The target is a protein annotated as a ferredoxin from the cyanobacterium Gloeobacter, and the sequence used here may represent only one domain of it.

Target sequence: MDGSQPAGSVQDQMWRCIDLCLSAHHMCLATAMHRIELGGEAADLAQVRLLLDCAELCQTHANLMSRQSEFHVRVSPLCAEACNRAATACEMLKDDPQAQACAKACRLASESCEKMTYAGSALGATA

The site lies along helical segments running from Leu22 to Glu37 and from Leu45 to Arg67, together with the connecting loop, which includes Gly39, Gly40, Glu41 and Ala43. The binder is a helical miniprotein of 94 residues that begins without a reliably modelled position on the target.

Starting design: DDDDDDDAAIAARARELFDFYMESHAIIHEAMKSGDKEAAKEVVADRLKELAKYEPKDDDDDDDDDDDDDLLAALRLLWRYIRARLRSFLLQLN

The predicted pose of the binder on its target:
């Protein structure tokens, strides 16, 4: 790794964040369907709504980053919060491989969104 | 007894909706890769037309106060989300 200062390291973080957000988007939708299949307490309307909200925020954040919209830094913390709440809800379905996979995808997306948040805060605090 | 069968039917419809969305996503993605925006718009519009046929129960027992309606309400949320997502693809192509 000698001598290389990656000039595009913020861009690499952005592409990774896009990928993680789209993965969380798909996992949240799959898990919403999964909760409906389980029925009962798993299909609680508030939990299904949370997953759908997280899926939409993840897609929106990915779209903003793909366009390099100035608004992506303002959406990053909201997307991170939604992902953490979705992950917590998924972790409550213990011994459920689908839900556990969704939680992992959401935690990874949240960590990446947080990195985008503070990177934007450090660079664009005057904006 | 009969209520259990209704729940199983709703669960099956949720799986059909999710499968439809994943299929639609793949078809739309492939159409968008072609670079032909008008062809992609037609694909999305056709998938939106087909989605309408999956709309959960539109006139039976449409009261929001029943306890059994929580599962149906969840199915409606999923359907409305998928509709909004497909519409968003169409807007991206304009």
């Amino acid at each position: 790794m000698d001598g290389s200062q990656p000039a595009g390291s913020v861009q690499d973080q952005m592409w990774r964040c896009i990928d993680l957000c789209l993965s969380a988007h798909h996992m949240c939708l799959a898990t919403a369907m999964h909760r409906i299949e389980l029925g009962g307490e798993a299909a609680d309307l508030a939990q299904v709504r949370l997953l759908l909200d997280c899926a939409e925020l993840c897609q929106t954040h990915a779209n903003l980053m793909s366009r390099q919209s100035e608004f992506h830094v303002r959406v990053s913390p909201l997307c991170a919060e939604a992902c953490n709440r979705a992950a917590t809800a998924c972790e409550m379905l213990k011994d459920d491989p689908q839900a556990q996979a969704c939680a992992k995808a959401c935690r990874l997306a949240s960590e990446s969104c947080e990195k985008m948040t503070y990177a934007g805060s450090a660079l664009g605090a005057t904006a | 007894d009969d209520d259990d069968d209704d729940d199983a039917a709703i669960a099956a419809r949720a799986r059909e909706l999710f499968d439809f969305y994943m299929e639609s996503h793949a078809i739309i993605h492939e159409a968008m890769k072609s670079g032909d925006k008008e062809a992609a718009k037609e694909v999305v519009a056709d998938r939106l037309k087909e989605l309408a046929k999956y709309e959960p129960k539109d006139d039976d027992d449409d009261d929001d106060d029943d306890d059994d309606d929580d599962l149906l309400a969840a199915l409606r949320l999923l359907w409305r989300y998928i509709r909004a997502r497909l519409r968003s693809f169409l807007l991206q192509l304009n």

All structures and binding effects described here are predictions rather than measurements, and they may be mistaken. Each mutant is made from the running best and compared with it.

## Mutant 1: L71Y, L77E and Y81H

Together, L71Y, L77E and Y81H in the binder's third helix are computed to be unfavorable. Neither the starting design nor the mutant docks convincingly, so there are no contacts to compare and no single mutation can be blamed. The starting design remains the running best.

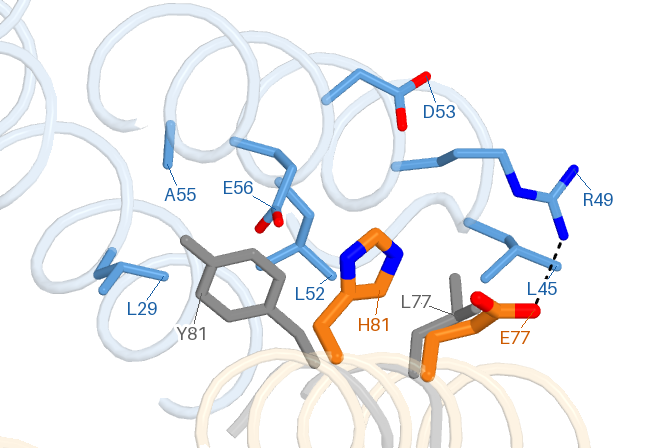
Y81H and L77E near target Leu29, Arg49, Leu52 and Glu56, with old side chains in gray, new ones in orange and target residues in blue. Dashes in these pictures mark polar contacts in a single prediction; the description keeps to bonds found in a majority of the models.

## Mutant 2: L71T

Made alone, L71T is computed to be favorable. A defined complex now appears, in which binder Thr71 rests against target Gly39 and Ala43 and hydrogen-bonds to the backbone of Gly40. Glycines leave a loop's backbone accessible, and a short polar side chain probably takes advantage of this in a way leucine cannot. This mutant becomes the running best.

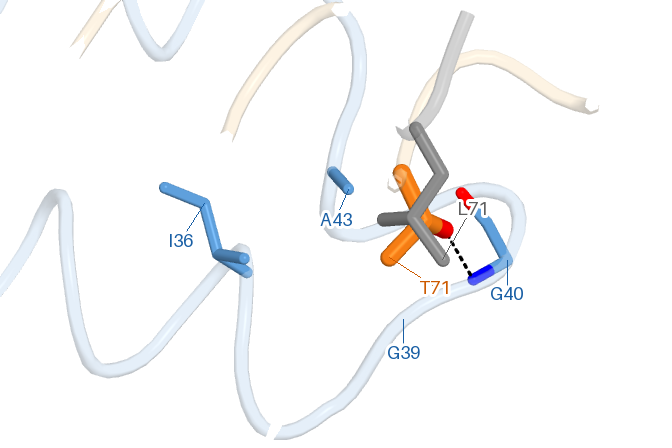
L71T beside target Ile36, Gly39, Gly40 and Ala43.

## Mutant 3: R15K

R15K, in the binder's first helix, is computed to be neutral. Arg15 forms a salt bridge with target Glu37, whereas lysine only grazes Glu37 and Met33. Elsewhere, binder His25 gains a hydrogen bond to target His26, and binder Tyr81 gains contact with target His25. These gains may offset the lost bridge. Arginine is retained.

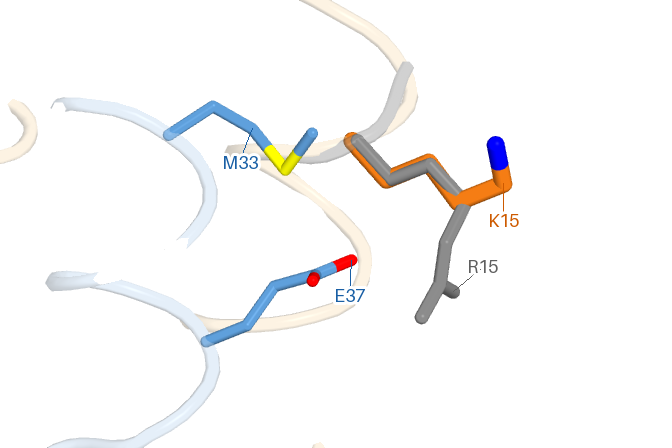
R15K with target Met33 and Glu37.

## Mutant 4: Y21Q

The computed effect of Y21Q is negligible. Binder Tyr21, in the first helix, hydrogen-bonds to target His25 and lies against both it and Leu29. Glutamine keeps only a glancing contact with Leu29, and binder Tyr81 stops packing against target Glu56. The contacts do not explain why these losses are tolerated. The running best keeps its tyrosine.

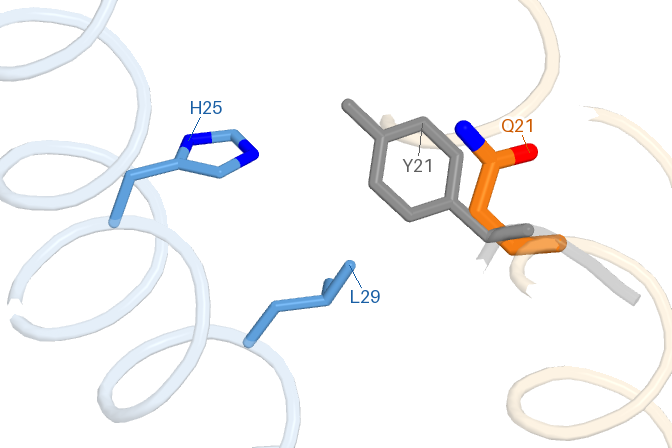
Y21Q next to target His25 and Leu29.

## Mutant 5: F18D

Placing aspartate in the first helix, F18D, is computed to be unfavorable. Binder Phe18 covers target Leu29, Ala30 and Met33, and the mutant has no dependable docking arrangement. A carboxylate is costly to strip of water, and this nonpolar patch presumably offers nothing in return.

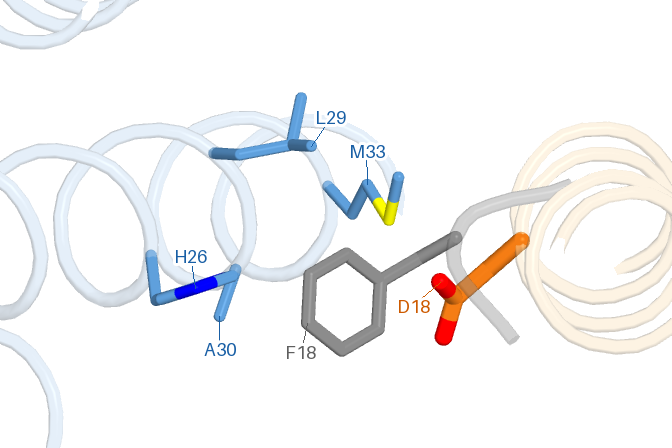
F18D near target His26, Leu29, Ala30 and Met33.

## Mutant 6: D69N

Exchanging an acid for its amide, D69N, is computed to be unfavorable. Binder Asp69, in the third helix, merely brushes target Gly40, yet with asparagine the placement of the binder becomes uncertain. So light a contact does not account for the result.

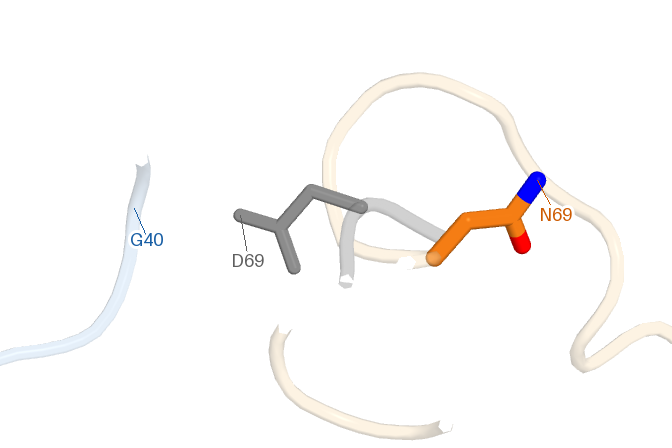
D69N near target Gly40, with the mutant superimposed on the earlier design's pose.

## Mutant 7: Y81W

With Y81W, the change is computed to be unfavorable. Binder Tyr81, in the third helix, nestles against target Leu29, Leu52 and Glu56 and hydrogen-bonds to Glu56. The tryptophan mutant cannot be placed with confidence. Tyrosine pairs a nonpolar ring with a polar tip, which seems to suit a spot where leucines border an acid. The bulkier indole may not reproduce that geometry.

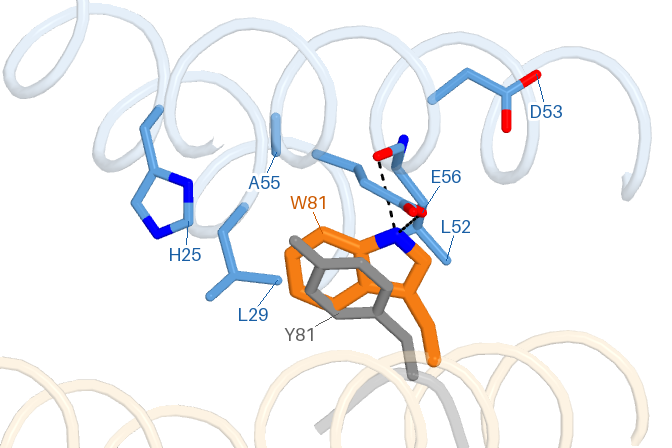
Y81W among target His25, Leu29, Leu52 and Glu56.

## Mutant 8: R85H

One helical turn further on, R85H is computed to be unfavorable. Binder Arg85 makes a salt bridge with target Glu56 and leans on Gln59, while the mutant has no well-defined bound position. Histidine is shorter and mostly uncharged at neutral pH, so it probably lacks both the reach and the charge to pair with Glu56.

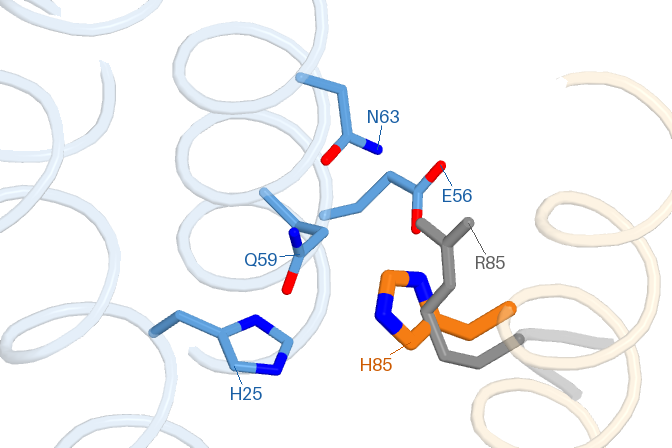
R85H with target Glu56, Gln59 and Asn63.

## Mutant 9: D70R

The charge reversal D70R is computed to be favorable. Binder Asp70, in the third helix, touches target Leu45 but sits close to the like-charged Asp44. Arginine lies against target Ala43 instead. Binder Arg15 also gains packing against target Glu37, while binder Ala73 loses touch with Leu45. No new salt bridge appears, so relief of repulsion is the likeliest explanation. D70R joins L71T in the running best.

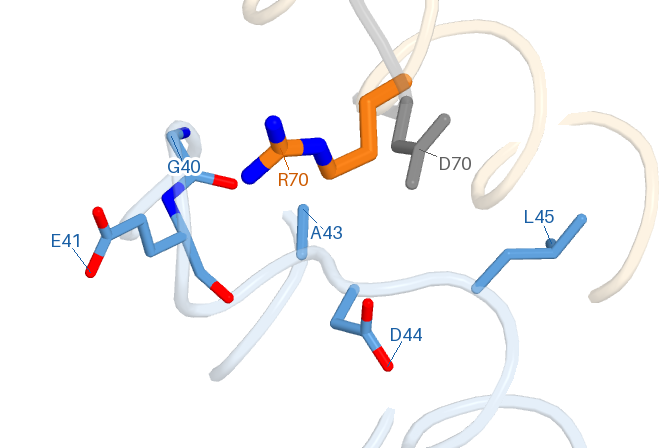
D70R beside target Glu41, Ala43, Asp44 and Leu45.

## Mutant 10: F18H

F18H keeps an aromatic ring and is computed to be unfavorable. Histidine still meets target Ala30 and Met33 but gives up the contact that Phe18 makes with Leu29. Hydrogen bonds from binder Tyr21 to target His25 and from binder His25 to target Gln59 also disappear. Taken with F18D, this suggests that the patch calls for a large nonpolar side chain.

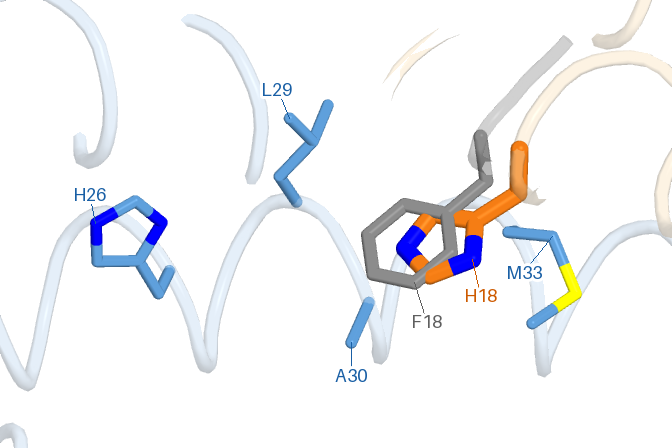
F18H facing target Leu29, Ala30 and Met33.

## Mutant 11: Y21H

Histidine in place of tyrosine, Y21H, is computed to be unfavorable. Binder residue 21 loses its hydrogen bond to target His25 and scarcely reaches Leu29. Binder His25 and Tyr81 lose their hydrogen bonds to target Gln59 and Glu56, respectively, and binder Arg15 no longer packs against Glu37. Glutamine gives up similar local contacts without penalty, so the wider disturbance may be what matters here.

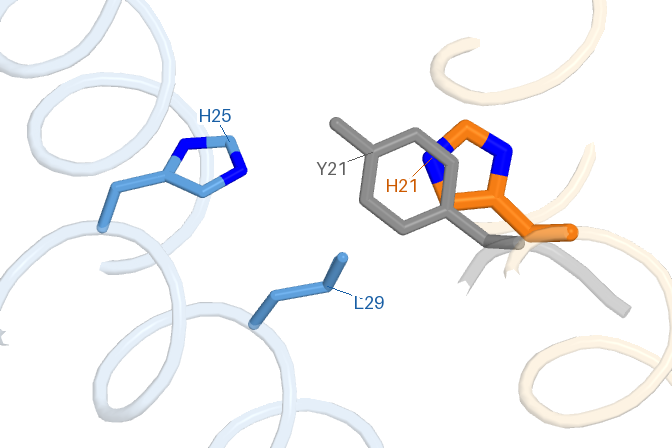
Y21H alongside target His25 and Leu29.

## Mutant 12: D7L

Near the binder's amino terminus, D7L is computed to be favorable. Neither side chain makes lasting contact with the target. Binder Arg70 and Thr71 gain packing against target Glu41 and Gly39, respectively, while Arg15 loses its packing against Glu37. The effect is probably indirect: leucine is a better helix former than aspartate and may steady the first helix. The mutation is carried forward.

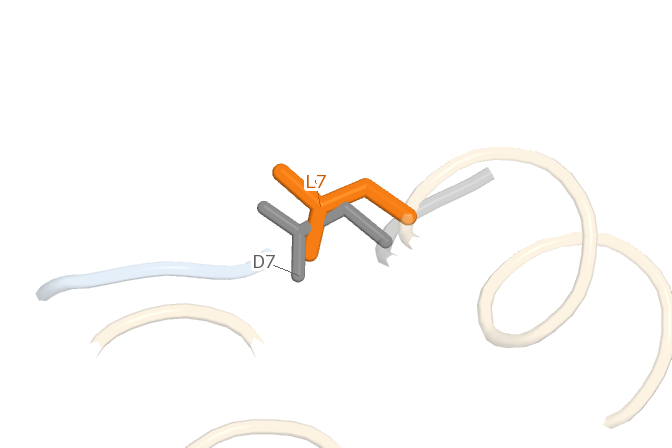
D7L, with no target residue near enough to be drawn.

## Mutant 13: A39K, R47L and I82V

Combining A39K and R47L in the binder's second helix with I82V in its third is computed to be favorable. None of these positions engages the target steadily, before or after. Binder Arg15 regains its packing against target Glu37, and binder Arg70 loses a contact with Gly40. These shifts do little to explain the gain, which cannot be assigned to any one mutation. All three enter the running best.

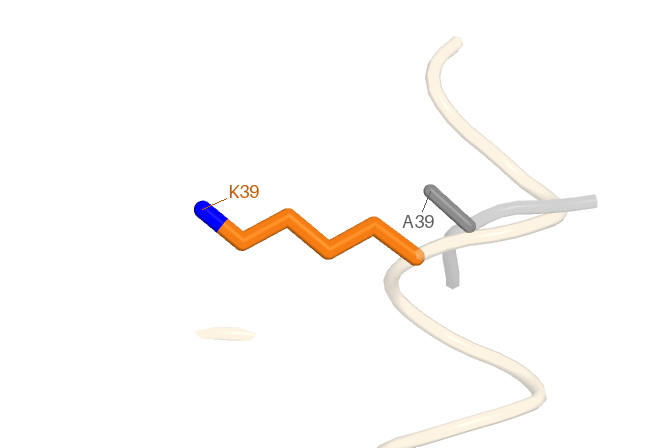
A39K, with the old binder superimposed on the new pose and no target residue within drawing range.

## Mutant 14: F18H, Y21A and H25E

The set F18H, Y21A and H25E is computed to be strongly unfavorable. In the running best, binder Phe18 and Tyr21 cover the patch around target Leu29, while binder His25 lies against target His25 and His26 and hydrogen-bonds to His26 and Gln59. With this face of the first helix rewritten, no credible complex remains. F18H is unfavorable by itself, but the shares of the other two mutations are unknown.

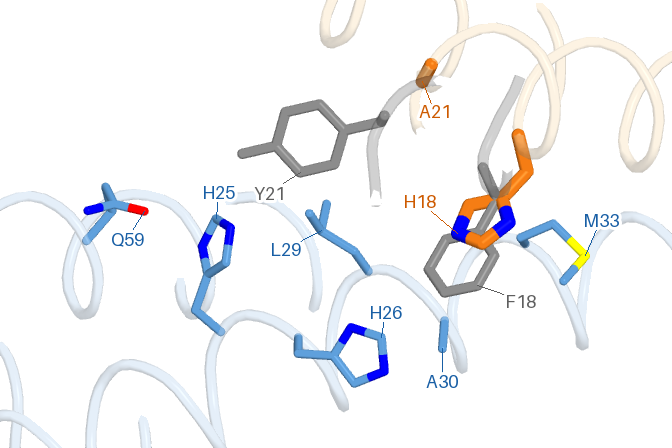
F18H and Y21A near target His25, His26, Leu29, Ala30, Met33 and Gln59.

## Mutant 15: M22N, D67R and Q92A

M22N, D67R and Q92A are jointly computed to be unfavorable by a wide margin. The packing of binder Met22 on target His26, and of binder Asp67 on Gly40, dwindles to a light touch. Ala92 loses the faint contact that glutamine makes with target Asn63 and Arg67. Binder His25 also loses its hydrogen bond to His26, and binder Arg85 and Phe89 come away from target Gln59. The interface appears to loosen broadly, with no one mutation identifiable as the cause.

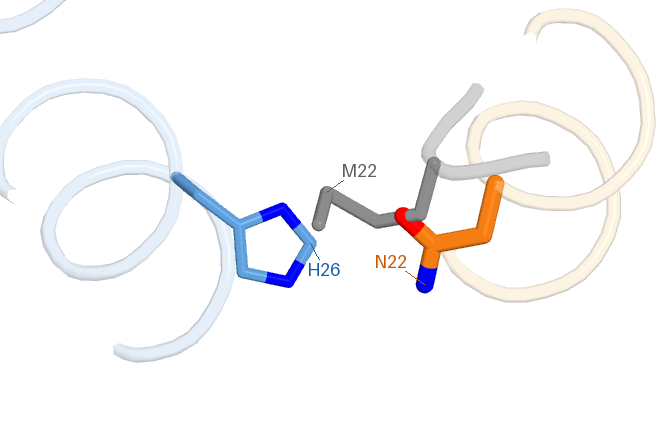
M22N next to target His26.

## Mutant 16: L78Q

L78Q, in the third helix, is computed to be highly unfavorable. Binder Leu78 fits against target Met33 and Ile36, and with glutamine the binder has no reliable position. The likely problem is an amide pressed against nonpolar side chains that cannot satisfy its hydrogen bonds.

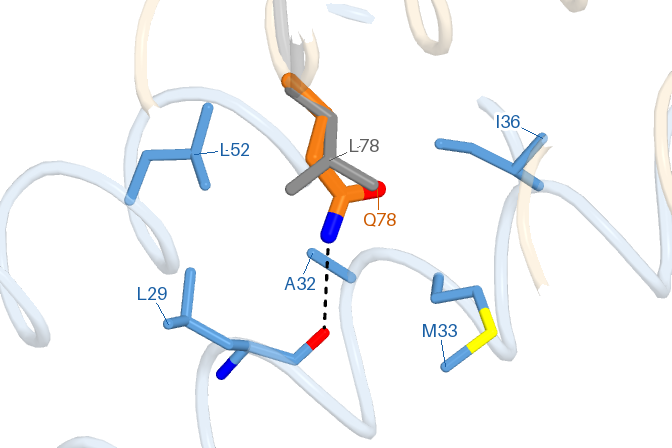
L78Q amid target Leu29, Ala32, Met33, Ile36 and Leu52.

## Mutant 17: W79Y

Swapping one aromatic residue for another, W79Y, is computed to be markedly unfavorable. Neither residue stays in contact with the target. Even so, binder His25 loses its hydrogen bonds to target His26 and Gln59, and binder Arg15 its packing against Glu37. Trp79 may brace the binder's own helices and so position the binding face, although the interface contacts cannot establish this.

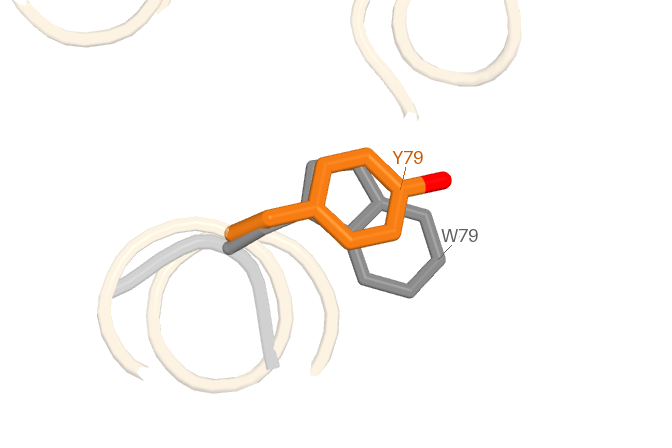
W79Y, with no target residue close enough to appear.

## Mutant 18: M22T

On its own, M22T is computed to be strongly unfavorable. Binder Met22 packs against target His26, and threonine loses that contact. Binder Tyr21 and His25 lose their hydrogen bonds to target His25 and His26, respectively, and binder Arg15 parts from Met33. Asparagine also makes poor contact here, which suggests that methionine's long, flexible, nonpolar chain is what suits the histidine ring.

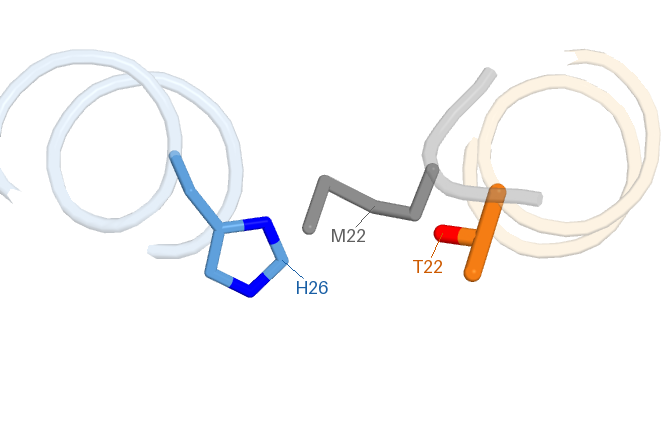
M22T near target His26.

## Mutant 19: H29N

The mutation H29N is computed to be very unfavorable. Binder His29, in the first helix, rests on target Leu22, whereas asparagine makes no sustained contact. The hydrogen bonds from binder Tyr21 to target His25, and from binder His25 to target His26 and Gln59, vanish as well. The ring may hold this end of the helix against the target and keep those polar groups aligned.

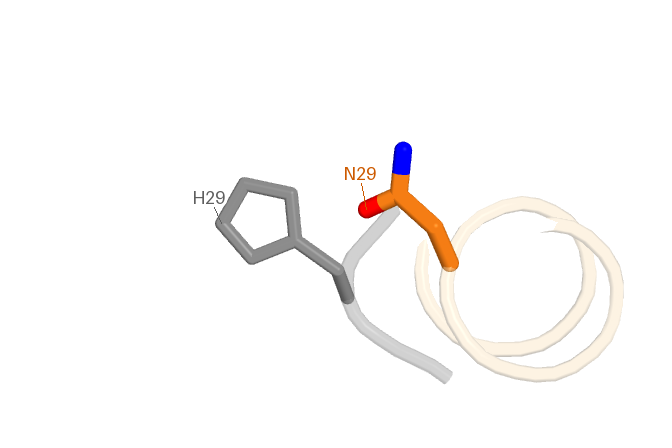
H29N, with the old binder superimposed on the new pose and no target residue near enough to show.

## The resulting design

The overall best is mutant 13, which carries D7L, A39K, R47L, D70R, L71T and I82V. It is computed to be far more favorable than the starting design, and its interface is predicted with confidence.

Final design: DDDDDDLAAIAARARELFDFYMESHAIIHEAMKSGDKEKAKEVVADLLKELAKYEPKDDDDDDDDDDDDRTLAALRLLWRYVRARLRSFLLQLN

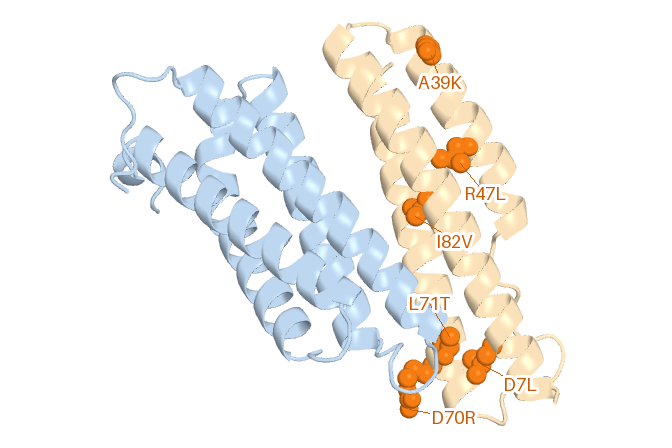
The whole final complex, with the target in pale blue, the binder in pale orange and side chains that differ from the start as orange spheres.

## What the predictions favor

The predictions favor a binder whose first and third helices share the target's nonpolar patch. Binder Phe18 covers target Leu29, Ala30 and Met33, and binder Leu78 meets Met33 and Ile36. Both positions appear to need sizeable nonpolar side chains. Binder Leu77 extends the packing to target Arg49 and Leu52.

Around this core, the models favor specific partners. Binder Tyr81 and Arg85 supply a hydroxyl and a long, positively charged side chain to target Glu56. Binder Met22 and His29 offer a flexible nonpolar chain to target His26 and a ring to Leu22. Between them, binder His25 hydrogen-bonds to target His26 and Gln59, though it is never mutated alone. At the target's loop, a small polar residue, binder Thr71, reaches the Gly40 backbone. There is some latitude at binder position 15, which accepts lysine, and at position 21, which accepts glutamine but not histidine.

The predictions argue against polar or charged replacements over the nonpolar patch, shorter side chains at binder positions 22, 29 and 85, tryptophan at 81, and an acid at 70 beside target Asp44. They also favor keeping binder Asp69 and Trp79, a reminder that residues with little or no target contact can still shape predicted binding.